The target is a bacterial helix-turn-helix protein.

Target sequence: MNNDLEILGDNIRIERAKRKLTQEQLAEMCGSMSGQHLGKIEKGEIDIRTTTLFAILRALDCDLKDLIDLRGEKNGKS

Starting minibinder: SEEEEQAEFAIRLFRRFIKDAHGDKEELELLKEMLDLIKELAKSGRLRAKVEEAERRYEEALKEAEAAQ

The predicted pose of the binder on its target:
Amino acid sequence: MNNDLEILGDNIRIERAKRKLTQEQLAEMCGSMSGQHLGKIEKGEIDIRTTTLFAILRALDCDLKDLIDLRGEKNGKS
Amino acid sequence: SEEEEQAEFAIRLFRRFIKDAHGDKEELELLKEMLDLIKELAKSGRLRAKVEEAERRYEEALKEAEAAQ
Repeated sequence: MNNDLEILGDNIRIERAKRKLTQEQLAEMCGSMSGQHLGKIEKGEIDIRTTTLFAILRALDCDLKDLIDLRGEKNGKS
Repeated sequence: SEEEEQAEFAIRLFRRFIKDAHGDKEELELLKEMLDLIKELAKSGRLRAKVEEAERRYEEALKEAEAAQ
């Protein structure tokens, strides 16, 4: 099963939740998307462009490594 | 290993992003960061060929972007 976009999206959700931001708040910080669009990204429902990922990283002030962390799914549920 | 699994995931994302890259400087900077992370995580030689291919694709994209300016 190919779930790469779902893994990426879930890591974004985790990092957003750590900062207590809503999807709408993070989308506003990115400056070029709606909260609905971000919601689809977090569920892995749409392809994400590199520039969009960059905007999210900057808004969250996190490293790319945090978004490819496969262990984050385990920790994110606790 | 866990780092090799992360490297394989990052390589798959890199392939997705480099295919659709338009040569924007910011896109190439993120792709460079992905490539550097991949190289850091792929410590064994098992992924060497995939890493070298990713490096070649990145360098080609960089040269094309610079030549288009």

Every structure and change in binding described here is a computed estimate, plausible but never measured.

## Variant 1

Q6H+F9L, both in the binder's first helix, left predicted affinity about the same. Phe9 had nestled against the target's Asp4, Ile7, Leu8, Ile68 and Leu70, whereas leucine reached only Asp4 and Ile68. Histidine lost Gln6's hydrogen bond to the target's Ile68 backbone. Neither original side chain looked indispensable, but the start remained the working design.

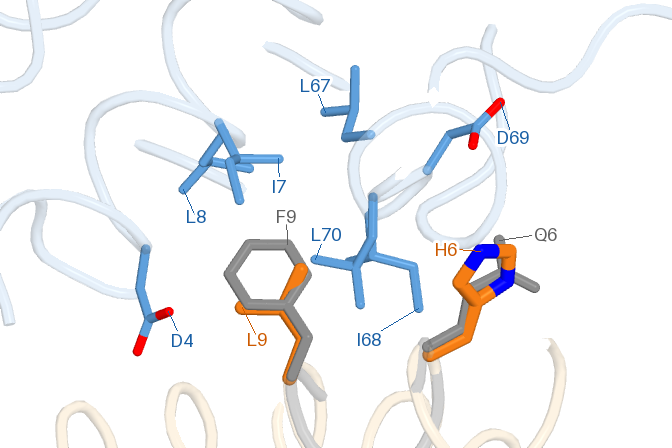
Q6H+F9L near target Asp4, Ile68 and Leu70, with old side chains gray, new ones orange and target residues blue. Throughout, dashed lines are the polar contacts of just the one model drawn; the text counts only contacts that most of the models share.

## Variant 2

With Q6R+F9P+E55K, the modelled interaction got weaker. Pro9 touched only the target's Leu70, and proline may also have distorted helix 1. Arg6 formed a salt bridge with target Asp69 but sat near the like-charged Arg71. Binder position 55, in helix 3, made no lasting contact either way.

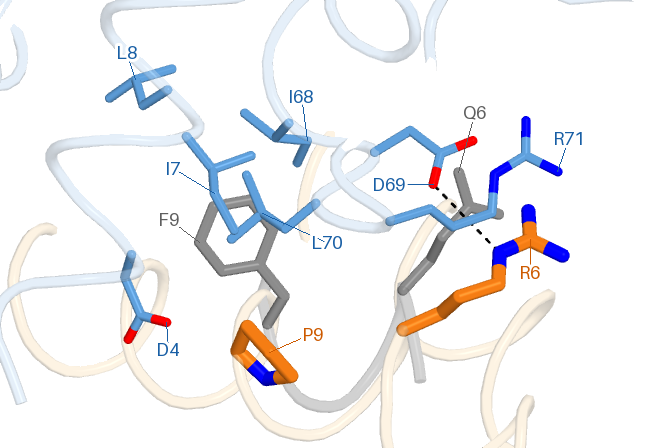
Q6R+F9P beside target Asp69, Leu70 and Arg71.

## Variant 3

E5A+A10L+E27L made little difference to predicted affinity. In helix 2, Leu27 traded glutamate's salt bridge with target Arg49 for packing against Thr50 and Thr51. Leu10 reached the target's Leu64 and Ile68, while binder position 5 still only grazed the surface. The added nonpolar contact may have offset the lost charge pair.

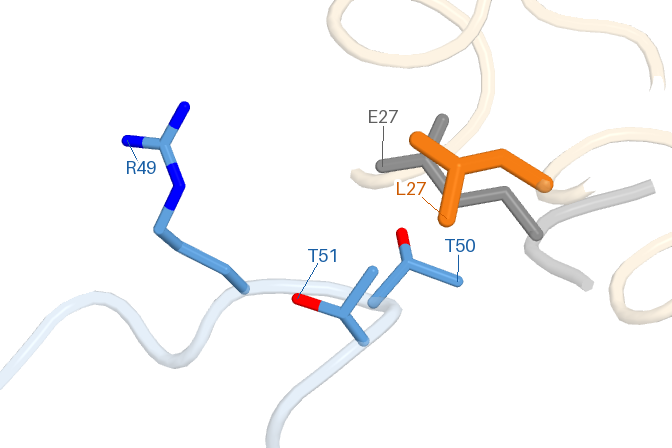
E27L beside target Arg49, Thr50 and Thr51.

## Variant 4

Predicted affinity fell with E2W+F9H+F17Q. Phe17, in helix 1, had rested on the target's Ile48, Thr50 and Leu53; glutamine hydrogen-bonded to the first two but let go of Leu53. His9 hydrogen-bonded to target Asp4, and Trp2 lay against target Leu70. Polar groups already bond well with water, so the new bonds may not have repaid the lost hydrophobic packing.

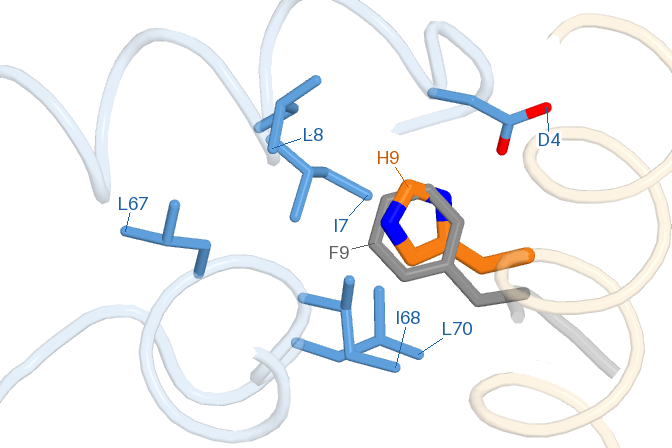
F9H among target Asp4, Ile7, Ile68 and Leu70.

## Variant 5

R16M+A54V was predicted to bind more tightly and became the working design. Met16, in helix 1, gave up arginine's salt bridge with target Asp47 but stayed against Leu5, a plausible partner for a flexible nonpolar chain. The binder's Gln6 and Phe17 gained packing on target Ile68 and Arg49, respectively. Val54 lay away from the interface in helix 3, although an indirect contribution remained possible.

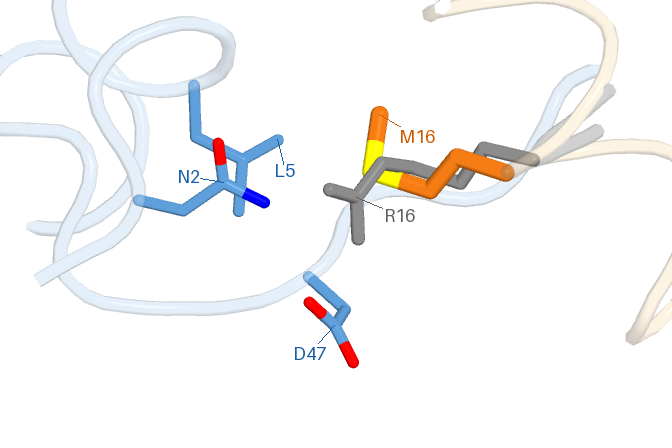
R16M near target Asn2, Leu5 and Asp47.

## Variant 6

The modelled interaction held steady with Q6R+F9S+F17L. Removing both rings left Ser9 touching only target Leu70, and Leu17 only target Ile48. New contacts may have compensated: Arg6 hydrogen-bonded to the target's Lys65 backbone, despite nearing Arg71, and binder Asp24 paired with target Arg49. The substitutions were not kept.

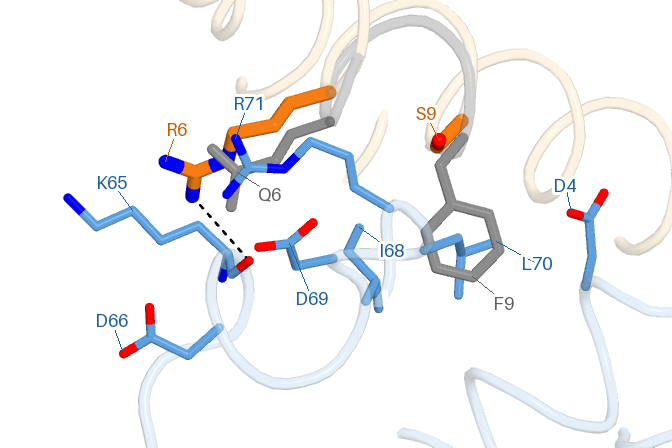
Q6R+F9S near target Lys65, Leu70 and Arg71.

## Variant 7

L30K+L31I+M34R sent predicted affinity sharply down. These helix 2 positions had covered a largely nonpolar target patch, with Leu30 on its Thr50, Thr51 and Phe54, Leu31 on its Thr50, and Met34 on its Leu64. The variant could not be placed reliably, so its contacts were unknown, but two positive charges probably suited that patch poorly.

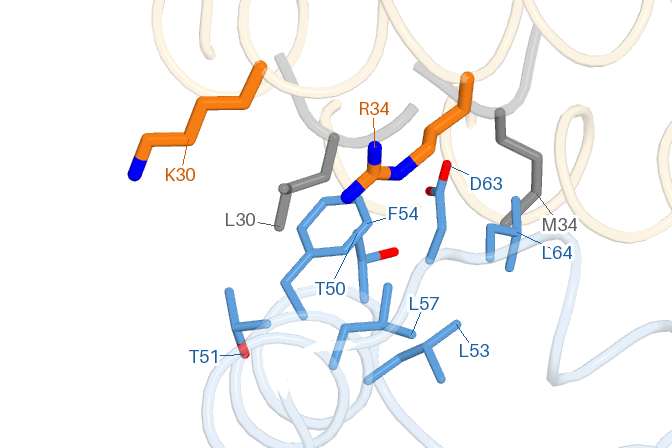
L30K+M34R with target Thr50, Phe54 and Leu64.

## Variant 8

Q6R+E27L+E33Q was predicted to bind about as tightly as the working design and was set aside. Arg6 hydrogen-bonded to the target's Lys65 backbone and lay along Ile68 and Leu70. Leu27 again exchanged a salt bridge for packing, this time also reaching target Phe54, which binder position 33 released. Gains and losses apparently balanced.

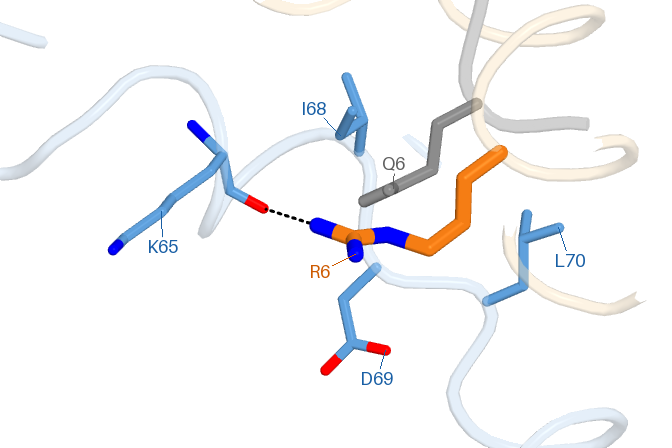
Q6R beside target Lys65, Ile68 and Leu70.

## Variant 9

With F9V+H22L+E27L, predicted affinity rose, and all three substitutions were carried forward. Val9 kept only the contact with target Asp4, while the binder's Glu5 and Gln6 settled against target Leu70. Leu27 left target Arg49 for Thr50 and Thr51, whose methyl groups offer nonpolar surface. Leu22, in a binder loop, had no consistent partner. Helix 1 may have seated better, but no single substitution could be credited.

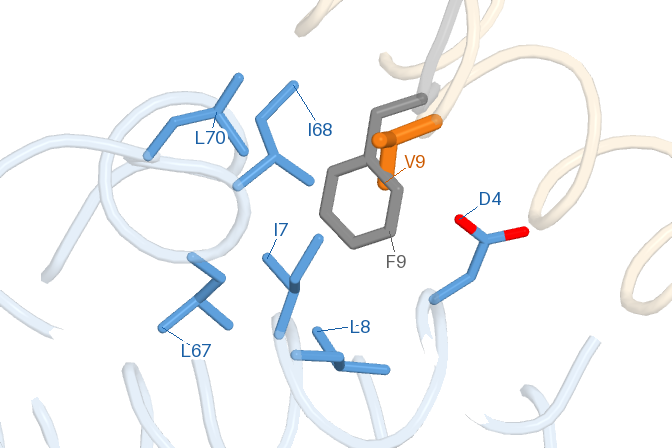
F9V near target Asp4, Ile68 and Leu70.

## Variant 10

V9S+M34A made the modelled interaction much weaker, and no trustworthy arrangement of the complex emerged. Val9 had touched target Asp4, and Met34 target Leu64. Since serine at position 9 had been tolerated in variant 6, albeit in different company, shortening Met34 was the likelier cause.

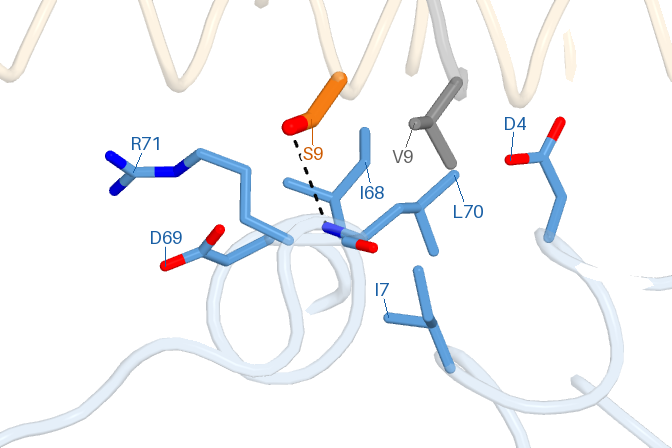
V9S with target Asp4, Ile7 and Leu70.

## Variant 11

E5R+F17L was predicted to bind more weakly. Leu17 preserved phenylalanine's contacts with the target's Ile48, Arg49 and Thr50 but fell short of Leu53, and binder Asp20 lost its salt bridge to target Arg49. Either loss could have mattered. Arg5 leaned on target Leu70 as glutamate had.

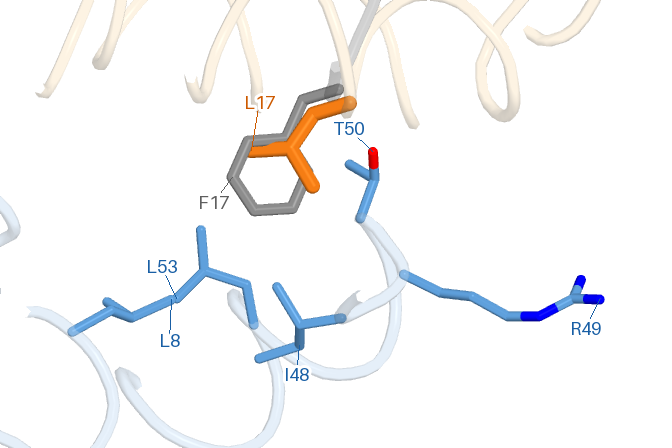
F17L among target Ile48, Arg49, Thr50 and Leu53.

## Variant 12

Predicted affinity fell steeply with Q6R+F17L. This time Leu17 held the target's Thr50 and Leu53 but lost Ile48 and Arg49, while binder Asp20 touched Thr50 without its former hydrogen bond. Arg6 retained glutamine's contacts and added a bond to the target's Lys65 backbone. These modest changes did not explain so large a drop.

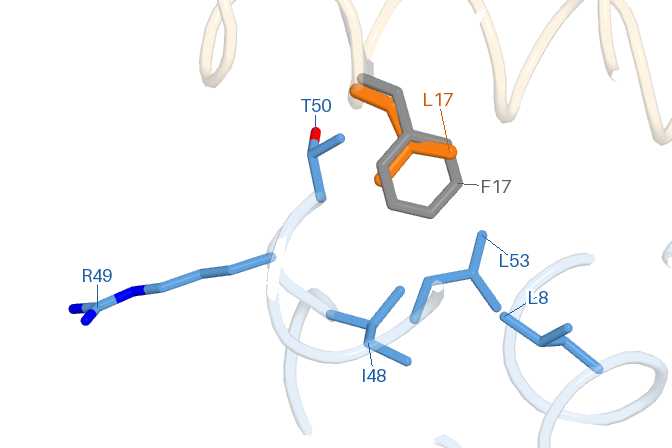
F17L with target Ile48, Thr50 and Leu53.

## Variant 13

Q6R+V9S+M34A was predicted to bind far more weakly, and the binder shifted on the target. Ala34 only brushed target Leu64 and Ile68, seemingly too short to replace methionine. Ser9 moved from target Asp4 to Leu70. Arg6 gave up the bond to the target's Ile68 backbone for a salt bridge with Asp69, close to the positive Arg71.

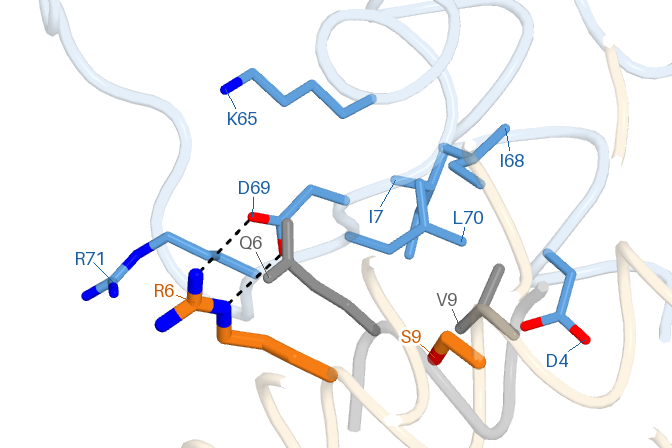
Q6R+V9S near target Asp4, Asp69, Leu70 and Arg71.

## Variant 14

The modelled interaction got far weaker with V9M+M16F+L37K. Met9 and Phe16 both touched more of the target than their predecessors. However, Lys37 in helix 2 abandoned leucine's packing on target Leu64 and Lys65 for a salt bridge with Asp63, and binder Gln6 lost its bond to the target backbone. Extra contact along helix 1 apparently could not cover those losses.

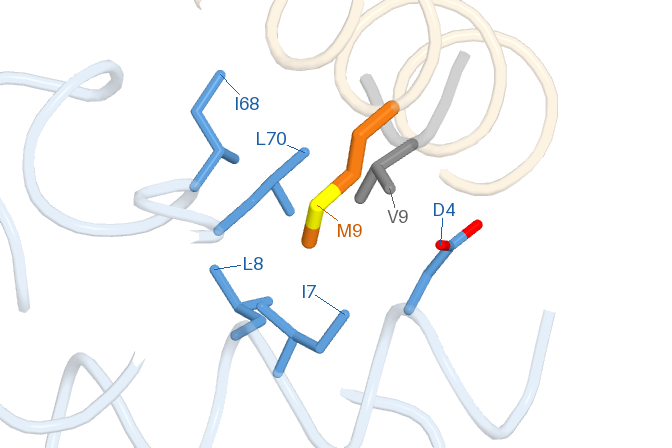
V9M among target Asp4, Ile7, Leu8 and Ile68.

## Variant 15

E5R+I11M+F17L raised predicted affinity and became the working design. Arg5 stayed on target Leu70, while Leu17 kept only the packing and backbone hydrogen bond with target Thr50. The sole difference from variant 11 was I11M, in helix 1, yet neither side chain there engaged the target consistently. The contacts did not explain the reversal; a change in the binder's internal packing was one possibility.

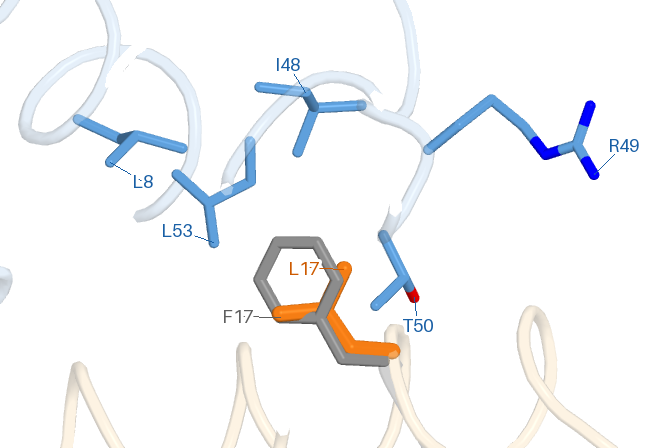
F17L beside target Arg49, Thr50 and Leu53.

## Variant 16

E2A+M16E+L27S weakened the modelled interaction. Met16 had lain across the target's Met1, Leu5 and Asp47, whereas glutamate found no stable partner, perhaps repelled by Asp47. The other substitutions also shed contact: Ser27 kept target Thr50 but lost Thr51, and Ala2 scarcely reached target Leu70.

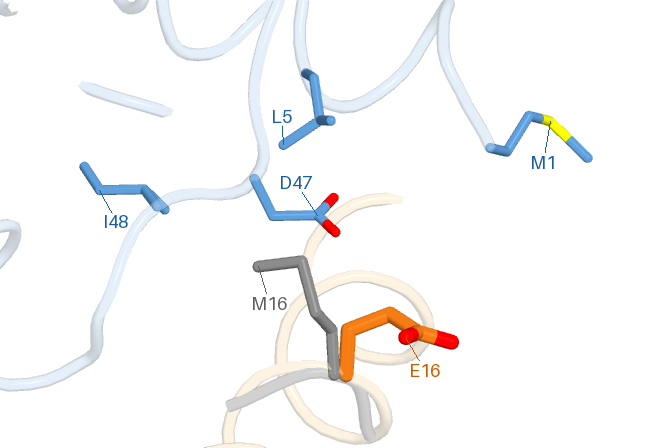
M16E near target Met1, Leu5 and Asp47.

## Variant 17

With L31Q+M34V, predicted affinity dropped sharply. Gln31 gained a hydrogen bond to target Thr50 but lost leucine's contact with Phe54. Val34 touched both target Phe54 and Leu64, yet the binder's Leu17 and Leu27 lost their packing on Thr50, and its Asp20 lost the salt bridge to target Arg49. A polar group in this cluster, or valine's poor fit to helices, may have unsettled the interface.

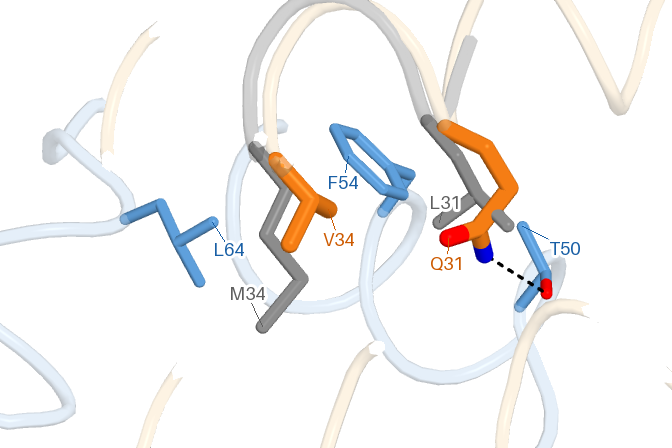
L31Q+M34V against target Thr50, Phe54 and Leu64.

## Variant 18

R12K+L17Q+D20N, all in helix 1, was predicted to bind much more weakly. Lys12 preserved the salt bridge to target Asp4, and Gln17 added hydrogen bonds to target Ile48 and Thr50. Asp20, though, had paired with the target's Arg49 and bonded to both backbone and side chain of Thr50; asparagine bonded only to the Ile48 backbone. Losing that network, burying a polar glutamine, or both probably caused the fall.

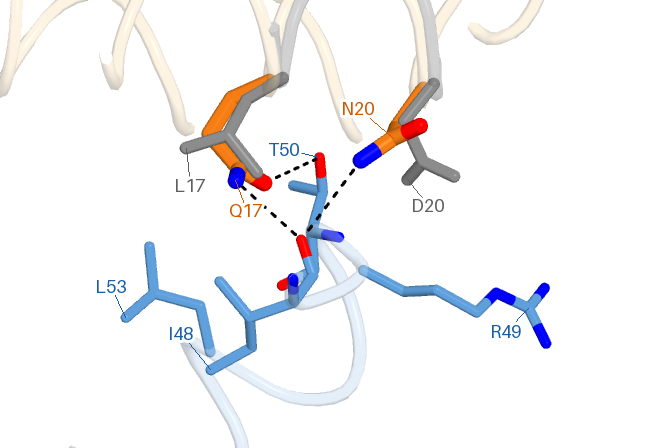
L17Q+D20N beside target Ile48, Arg49 and Thr50.

## The final design

Variant 15 was the best overall, predicted to bind far more tightly than the start. It carried E5R+F9V+I11M+R16M+F17L+H22L+E27L+A54V.

Final sequence: SEEERQAEVAMRLFRMLIKDALGDKELLELLKEMLDLIKELAKSGRLRAKVEEVERRYEEALKEAEAAQ

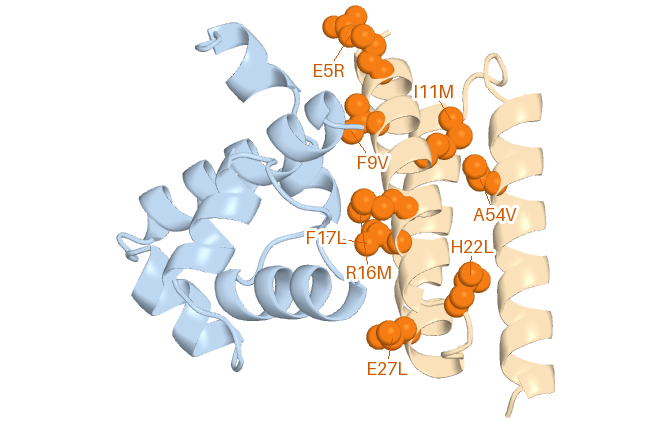
The final complex, with the target pale blue, the binder pale orange and side chains that differ from the start as orange spheres.

## What this target wants

The predictions favored a hydrophobic face on binder helix 2, with leucines at 27, 30, 31 and 37 and methionine at 34 covering the target's Thr50, Thr51, Phe54 and Leu64. Every variant that replaced Met34 lost much predicted affinity, although none changed it alone.

On helix 1, they favored nonpolar side chains at 16 and 17, facing target Leu5 and Thr50, alongside a few polar anchors: Asp20 for target Arg49 and Thr50, a positive charge at 12 for target Asp4, and Gln6 for the target's Ile68 backbone. Position 9 did not need an aromatic ring, and leucine at 17 fared best alongside Met11.

The changes to avoid, judging from these combined substitutions, were new charges or polar groups at binder positions 30, 31, 34 and 37, a short side chain at 34, proline at 9, glutamate at 16, glutamine at 17 and loss of the charge at 20. Added hydrogen bonds and salt bridges were generally a poor predicted trade for hydrophobic packing.